# A helical minibinder against a Clostridium MarR/EmrR regulator

The starting design was an 82-residue minibinder that laid three helices against a MarR/EmrR family transcriptional regulator from Clostridium. Both the structures and the rankings described here were computed, with no laboratory measurement behind them.

Target sequence: MISQNKFCIINVLQKMLDKLRMIEIKRAEELEISVVQVHAIFEIGKLREVSTNEFSKILYLDKNTVNKIVNNLVDEKFVLRHIHPENTRHVILKLTENGQKIYENIRDDFKLYCKRILDNLPEKSRESITKDFEILLKSMEDNA

Starting design: RREELRRYFYRELASHPGYTIEETFSQTFGLMILFEILYALAAEQIAAESDLDPDEVEDAAFDRAERIMRAFVRLLPEARSQ

Backbone model:
Amino acid sequence: MISQNKFCIINVLQKMLDKLRMIEIKRAEELEISVVQVHAIFEIGKLREVSTNEFSKILYLDKNTVNKIVNNLVDEKFVLRHIHPENTRHVILKLTENGQKIYENIRDDFKLYCKRILDNLPEKSRESITKDFEILLKSMEDNA
Amino acid sequence: RREELRRYFYRELASHPGYTIEETFSQTFGLMILFEILYALAAEQIAAESDLDPDEVEDAAFDRAERIMRAFVRLLPEARSQ
Repeated sequence: MISQNKFCIINVLQKMLDKLRMIEIKRAEELEISVVQVHAIFEIGKLREVSTNEFSKILYLDKNTVNKIVNNLVDEKFVLRHIHPENTRHVILKLTENGQKIYENIRDDFKLYCKRILDNLPEKSRESITKDFEILLKSMEDNA
Repeated sequence: RREELRRYFYRELASHPGYTIEETFSQTFGLMILFEILYALAAEQIAAESDLDPDEVEDAAFDRAERIMRAFVRLLPEARSQ
């Protein structure tokens, strides 16, 4: 029998994550791009420059899947492929000016949303949330 | 530290067959927001309850929020199996 405490916290966590990821989905819709493009642009922008091999490792995706994502970003003019001057087989990914603007929008939204959530919490809730989560997690661990 | 944690979230979700690439990305984004919220709250609480210096508060808050988030991310695949 699954513990009701474990089931309740899992459902609450999933509801929280659904609401948080809706922010990204709505931004992607406004920019007329996919969620995958948003994340790829964010990763490339955060690194400034990244090889396709390094990008595959970060995304935990095979090279064929990564190439499809990168081809799409290049076709839509969000990403540039640059051949390394010292090694013509070393492909470097960089954002275009338009890709950079998208990255900055996503970065700024992340910061602003975190701030808004924290500012809207009642002070009493701020004091207890972390402790209550630790208590719940320990209760869920069976052998804690 | 944050990058290592974000990649752990991504890897944990990406390893389960029930998650699409889109879901793995968006769930990781949400997990990082939740982490930052918990980290900020833990830092406020620890600073108020202790005499630790700011660097020690920061480290303790990160450790607490990270522990919570690692436990949460492992529970998400179980929820999808339900």

Helix 2 of the binder supplied most of the interface. Its Phe25 rested against target Val36, His39 and Leu59, while its Phe29, Ile33, Ile37 and Leu41 followed a hydrophobic stretch that included target Phe110, Ile117 and Leu118. Helix 1 lay beside target Glu43 and Tyr60, and helix 3 covered target Ile10, Leu13, Phe133 and Leu137. Salt bridges bordered these nonpolar patches.

## The flanking helices and the start of helix 2

The first variant, R7E, reversed the charge of binder Arg7, which lay against target Ile58. Predicted binding was essentially unchanged. Glutamate kept the Ile58 contact, suggesting that it depended on the side chain's carbon atoms more than on its charge.

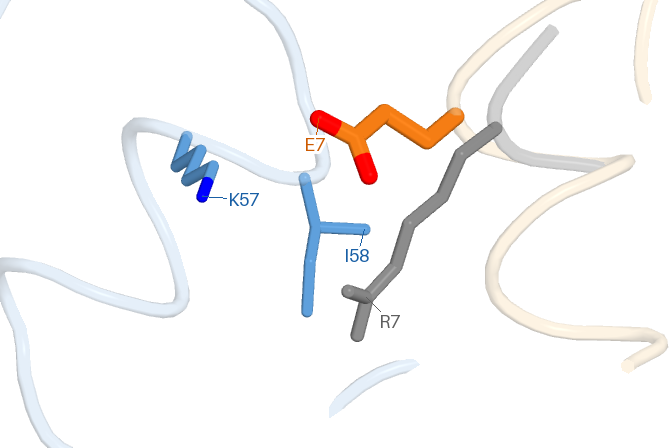
R7E is shown with the old side chain in gray, the new one in orange, and target Lys57 and Ile58 in blue. These views use one predicted model apiece and draw its polar contacts as dashes; some don't hold up in repeat predictions, and the text doesn't count them.

On helix 3, L75F replaced a leucine that touched target Ile10 and Met140. The variant ranked level with the start. Phenylalanine met the same partners, so either hydrophobic side chain appeared adequate.

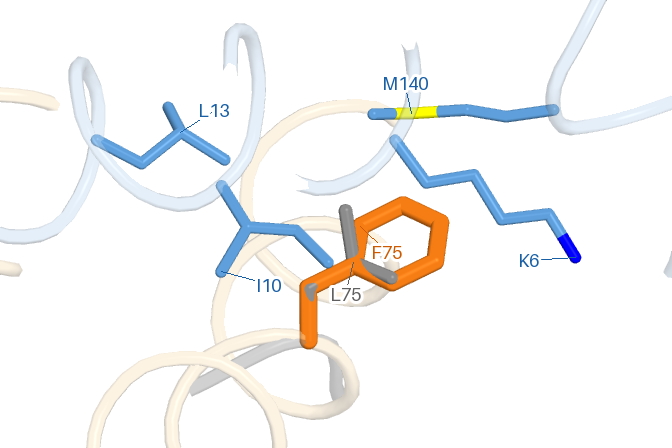
L75F is shown with target Lys6, Ile10, Leu13 and Met140.

L31F made the same exchange on helix 2, where the leucine met target Leu17. There was no clear predicted gain or loss. The ring stayed on Leu17 and found no additional partner for its larger surface.

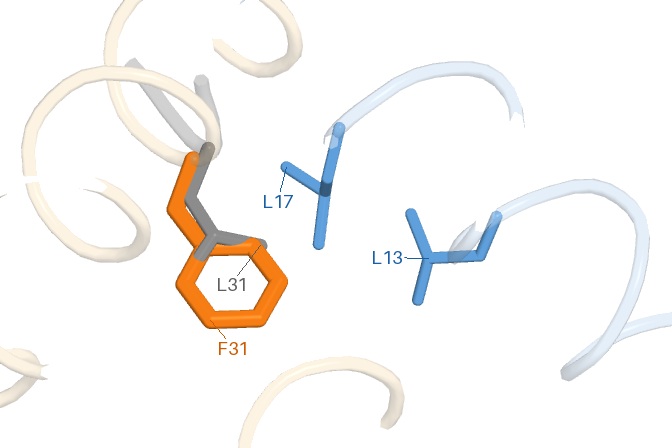
L31F appears beside target Leu13 and Leu17.

The next variant combined F25N, at the ring contacting target Val36, His39 and Leu59, with Q45R, at a glutamine beside target Lys131. Predicted binding was far weaker, and the binder could no longer be placed reliably. Losing a hydrophobic anchor or bringing a positive charge near the lysine could each have contributed.

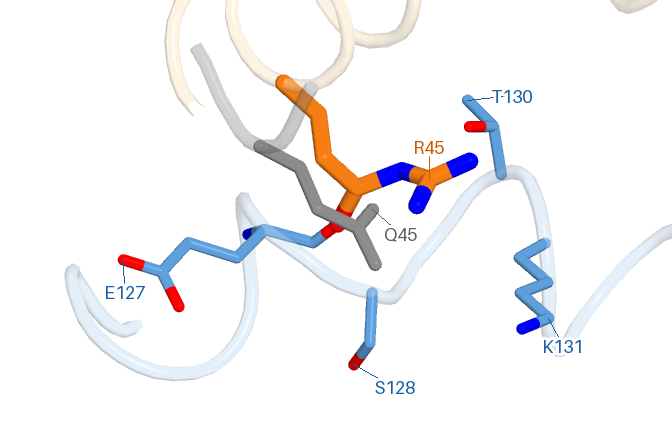
Q45R is shown with target Glu127, Ser128, Thr130 and Lys131.

## The charged rim

E44K and E78W replaced binder glutamates that formed salt bridges with target Arg126 and Lys6, respectively. Together they left the ranking about where it was. Binder Lys44 now faced a like charge, while the tryptophan lay against target Lys6, Phe7 and Ile10. Either the bridges contributed little or the new packing offset their loss.

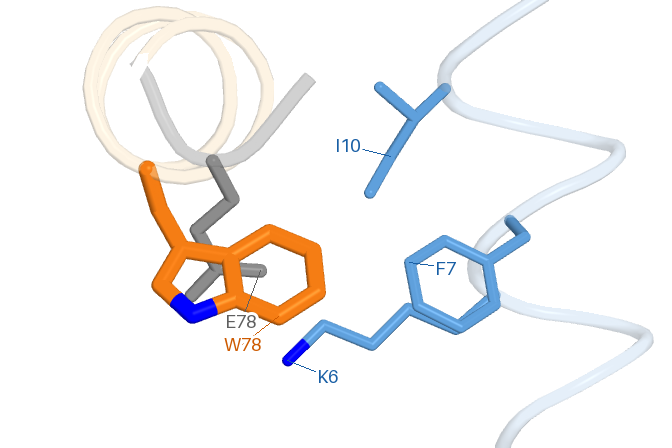
E78W appears with target Lys6, Phe7 and Ile10.

E44W changed only the glutamate paired with target Arg126. This variant was predicted to bind about as well as the start. Tryptophan contacted target Glu127 instead. The bridge seemed dispensable, as ion pairs often are where water competes for the charges.

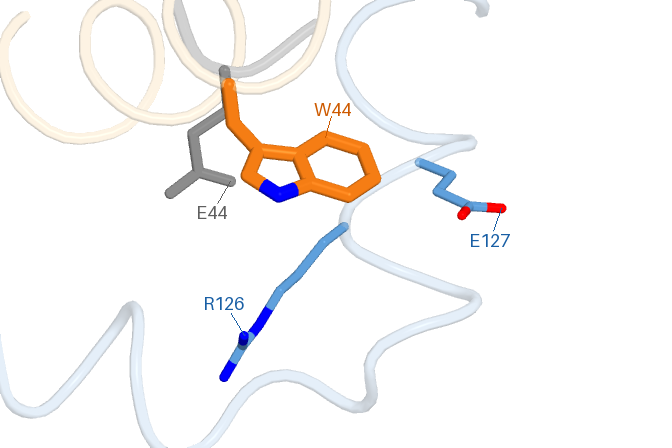
E44W is shown beside target Arg126 and Glu127.

## The surface around target His39

F29I put a branched aliphatic side chain in place of the binder ring that touched target Glu24 and Phe110. The variant ranked lower. Isoleucine reached target His39, Phe42 and Phe110, but binder Met32 and Glu36 both lost contact with Phe110. A broad aromatic face probably organized this patch better.

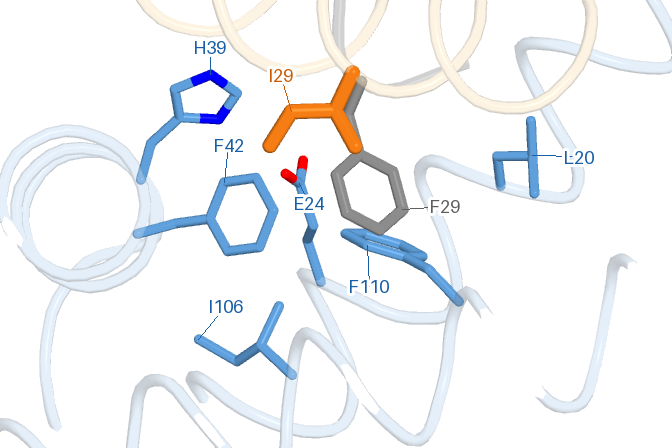
F29I is shown among target Leu20, Glu24, His39, Phe42, Ile106 and Phe110.

Y10V and S26D came together. Binder Tyr10 had touched target Leu59 and Tyr60 and hydrogen-bonded to the Leu59 backbone, while binder Ser26 had hydrogen bonds with target Arg21 and His39. The result was a predicted loss. Aspartate formed a salt bridge with Arg21 and a hydrogen bond with His39, whereas valine kept only Tyr60. The missing tyrosine was the more plausible cause, though the edits were not separated.

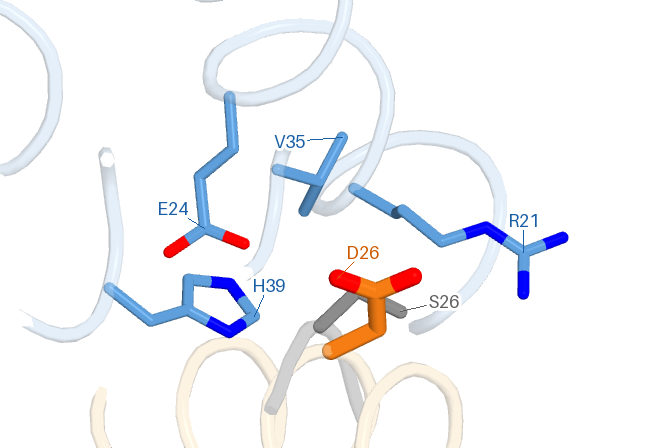
S26D appears with target Arg21, Glu24, Val35 and His39.

S26A removed the hydroxyl from that same serine beside target Arg21. Predicted binding held steady. Alanine still touched Arg21 but made neither of the serine's hydrogen bonds, which implied that they were not essential.

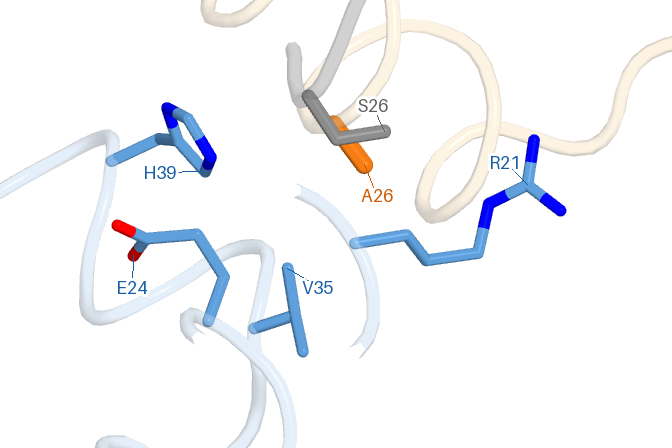
S26A is shown with target Arg21, Glu24, Val35 and His39.

F25D placed an acid where the binder's ring met target Val36, His39 and Leu59, and the accompanying E44Y replaced the partner of target Arg126. The variant ranked far lower and yielded no trustworthy model of the complex. Because binder position 44 had tolerated lysine and tryptophan, suspicion fell on position 25, where a small polar residue would cover the nonpolar surface poorly and be costly to bury.

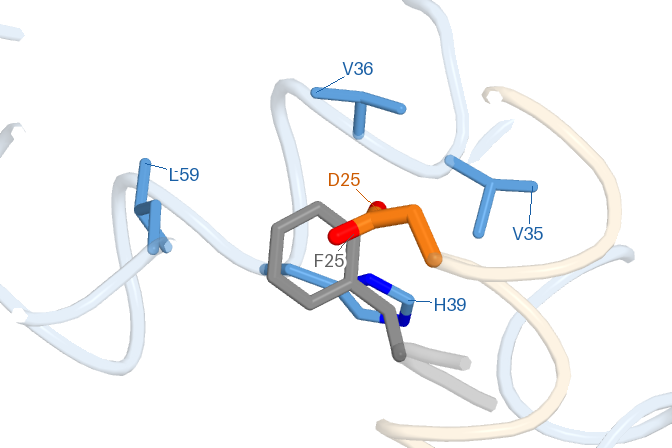
F25D appears with target Val35, Val36, His39 and Leu59.

## The far end of helix 2

A40T enlarged a binder alanine that touched target Leu118. Predicted binding was stronger, and this variant replaced the start as the best design so far. Threonine kept the Leu118 contact, and binder Phe29 gained one with target Ile23. The added bulk may have improved the fit, although the contacts gave no firm explanation.

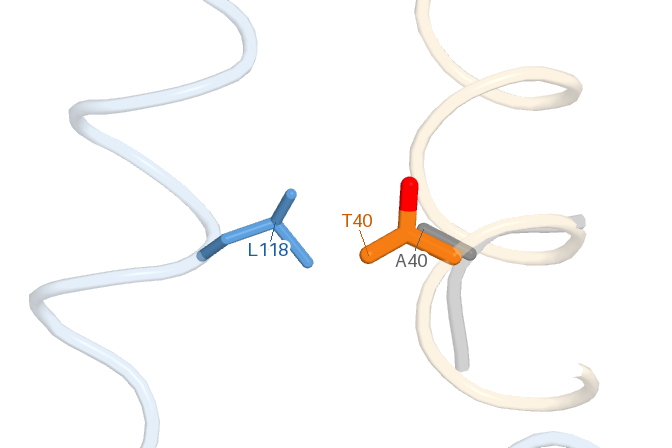
A40T is shown beside target Leu118.

With A40T carried forward, Q45E put a charge on the glutamine that hydrogen-bonded to target Thr130 and lay against target Lys131. The edit was predicted to diminish binding. Glutamate ran along target Glu127 through Thr130, hydrogen-bonding to Thr130 and to the backbone there and at Ile129. Elsewhere, contacts with target Tyr60 and Leu61 were lost. The cost of stripping water from a carboxylate near Glu127 may have outweighed the new bonds.

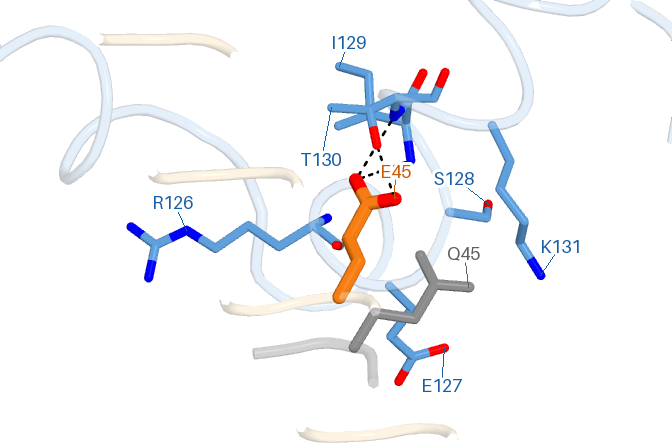
Q45E appears with target residues Arg126 through Lys131.

## The patches at target Tyr60, Leu137 and Val35

A14G and A71W changed binder alanines that touched target Tyr60 and Leu137, respectively. The pair brought a predicted gain and joined A40T in the best design so far. Glycine only grazed Tyr60, although binder Ser15 now met it, while tryptophan spanned target Ile9, Leu137 and Met140. Fuller coverage of that hydrophobic patch was a likely reason, but neither edit was tested alone.

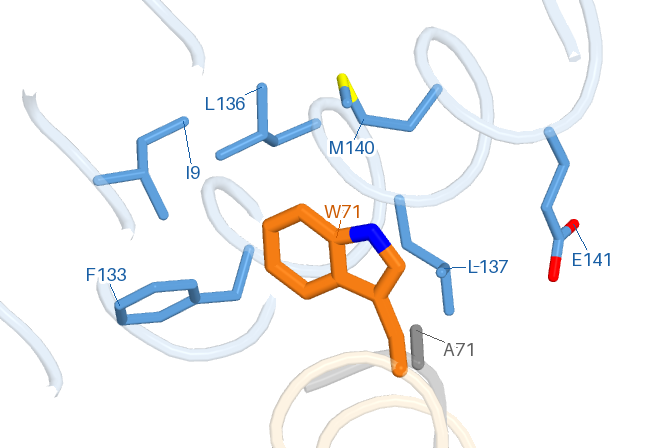
A71W is shown among target Ile9, Phe133, Leu136, Leu137, Met140 and Glu141.

E22D shortened a binder glutamate resting against target Val35. The variant was predicted to bind worse than the best design so far. Aspartate touched target Val36 instead. Since the charge was conserved, length probably mattered: glutamate could offer more carbon surface to a valine while holding its carboxylate farther away.

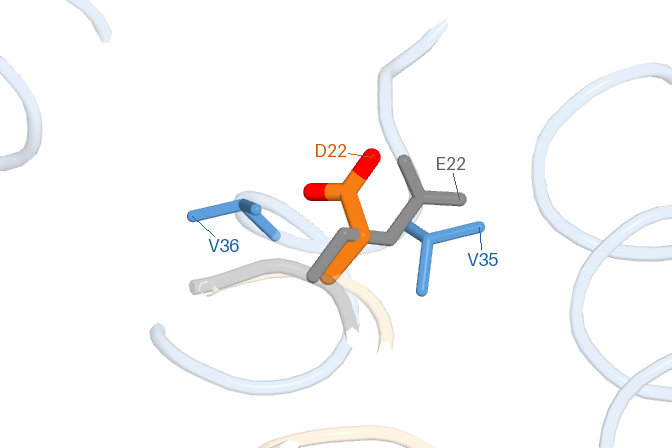
E22D appears beside target Val35 and Val36.

## Along helix 2 and the adjoining helix 1

F29W enlarged the binder ring that by then contacted target His39, Phe42, Ile106 and Phe110. The ranking scarcely moved, and phenylalanine was retained. Tryptophan kept those partners and added target Glu24. Set beside the isoleucine variant, this suggested a preference for an aromatic side chain, with no reward for extra size.

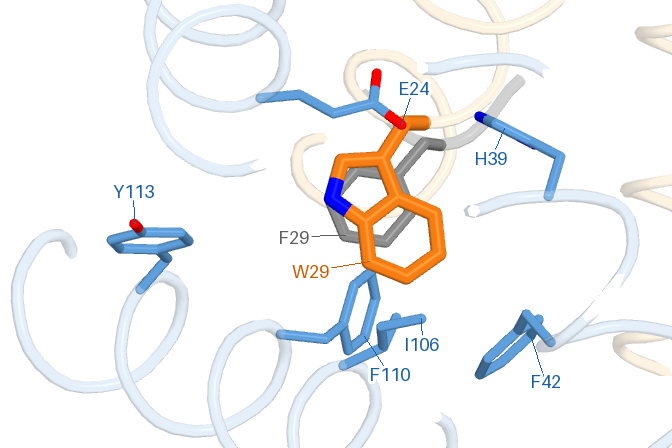
F29W is shown among target Glu24, His39, Phe42, Ile106, Phe110 and Tyr113.

E49D shortened the binder's salt-bridge partner for target Lys131. Predicted binding stayed much the same, and the edit was not kept. Aspartate made no persistent contact with the target, so this peripheral bridge also seemed to contribute little.

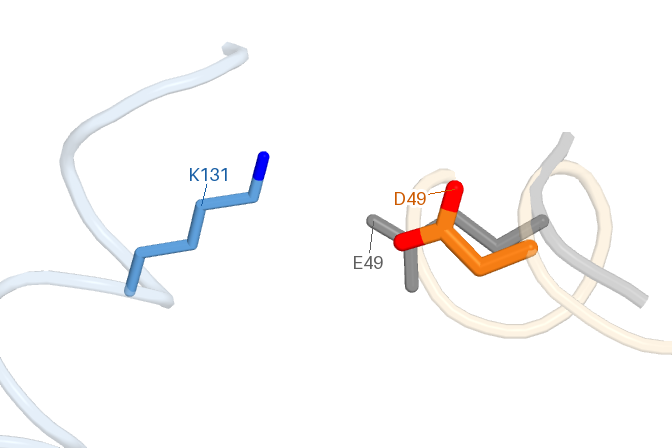
E49D appears with target Lys131.

Y10L was paired with E44Q. In the best design so far, the tyrosine hydrogen-bonded to target Glu43 and touched target Leu59, and the glutamate bridged to target Arg126. Predicted binding was weaker. Both new side chains made only glancing contacts. Given the earlier tolerance at binder position 44, the loss of tyrosine's reach and hydroxyl was the likelier explanation.

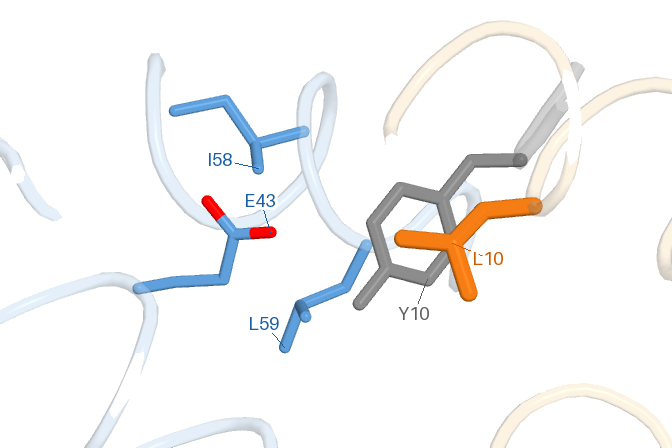
Y10L is shown with target Glu43, Ile58 and Leu59.

L38T substituted a smaller, more polar residue for a binder leucine then touching target Thr130. It made no appreciable difference to the ranking, and leucine stayed. Threonine merely brushed Thr130 and the other contacts were undisturbed, suggesting a minor role for this position.

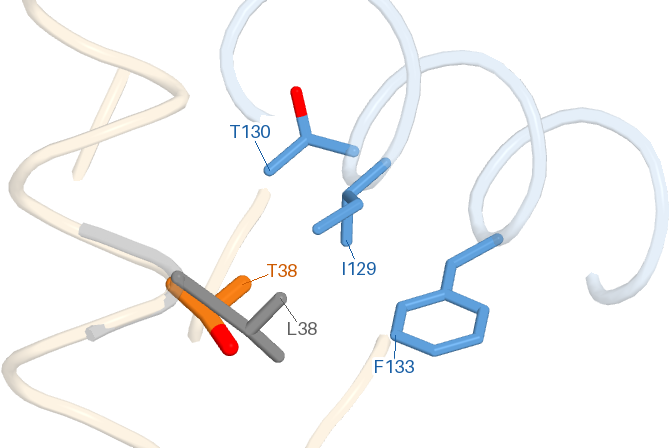
L38T appears with target Ile129, Thr130 and Phe133.

Q27T introduced a short, branched side chain where a binder glutamine lay against target Leu17. The edit was predicted to boost binding greatly and was kept. Threonine itself only skimmed target Leu17 and Arg21. Farther away, binder Tyr10 gained a hydrogen bond to target His39, and binder Glu3 reached target Leu47. The smaller residue may have let the helices settle differently, but its own contacts did not explain so large an effect.

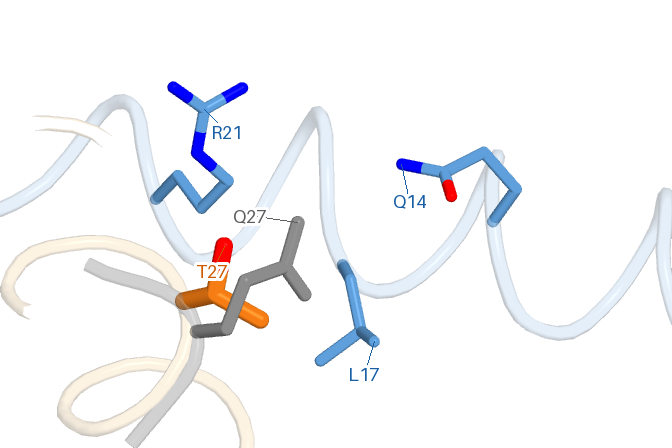
Q27T is shown with target Gln14, Leu17 and Arg21.

## The whole interface

The best design overall carried A14G, Q27T, A40T and A71W. It was predicted to bind far better than the start, and its interface was modelled with confidence.

Final design: RREELRRYFYRELGSHPGYTIEETFSTTFGLMILFEILYTLAAEQIAAESDLDPDEVEDAAFDRAERIMRWFVRLLPEARSQ

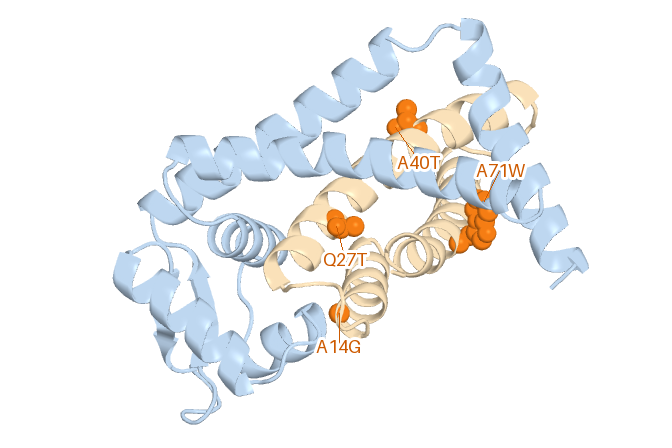
The final complex is shown with the target in pale blue, the binder in pale orange, and the side chains that differ from the start as orange spheres.

The predictions favored a binder with aromatic anchors: Phe25 against target Val36, His39 and Leu59, phenylalanine or tryptophan at position 29 against target Phe110, and Tyr10 reaching target His39 and Glu43. The evidence for positions 10 and 25 came only from paired edits. Binder Ile33, Ile37, Leu41, Ile68 and Phe72 continued the hydrophobic face, though they were never varied.

Higher rankings came with threonine at binder positions 27 and 40, and with Trp71 over target Leu137 and Met140 in combination with binder Gly14. The binder's rim salt bridges at positions 44, 49 and 78 appeared replaceable, and larger side chains at 31 and 75 offered no predicted benefit. The binder changes to avoid, on these predictions, were small polar residues at 25, aliphatic replacements for the rings at 10 and 29, a shorter acid at 22, and glutamate at 45.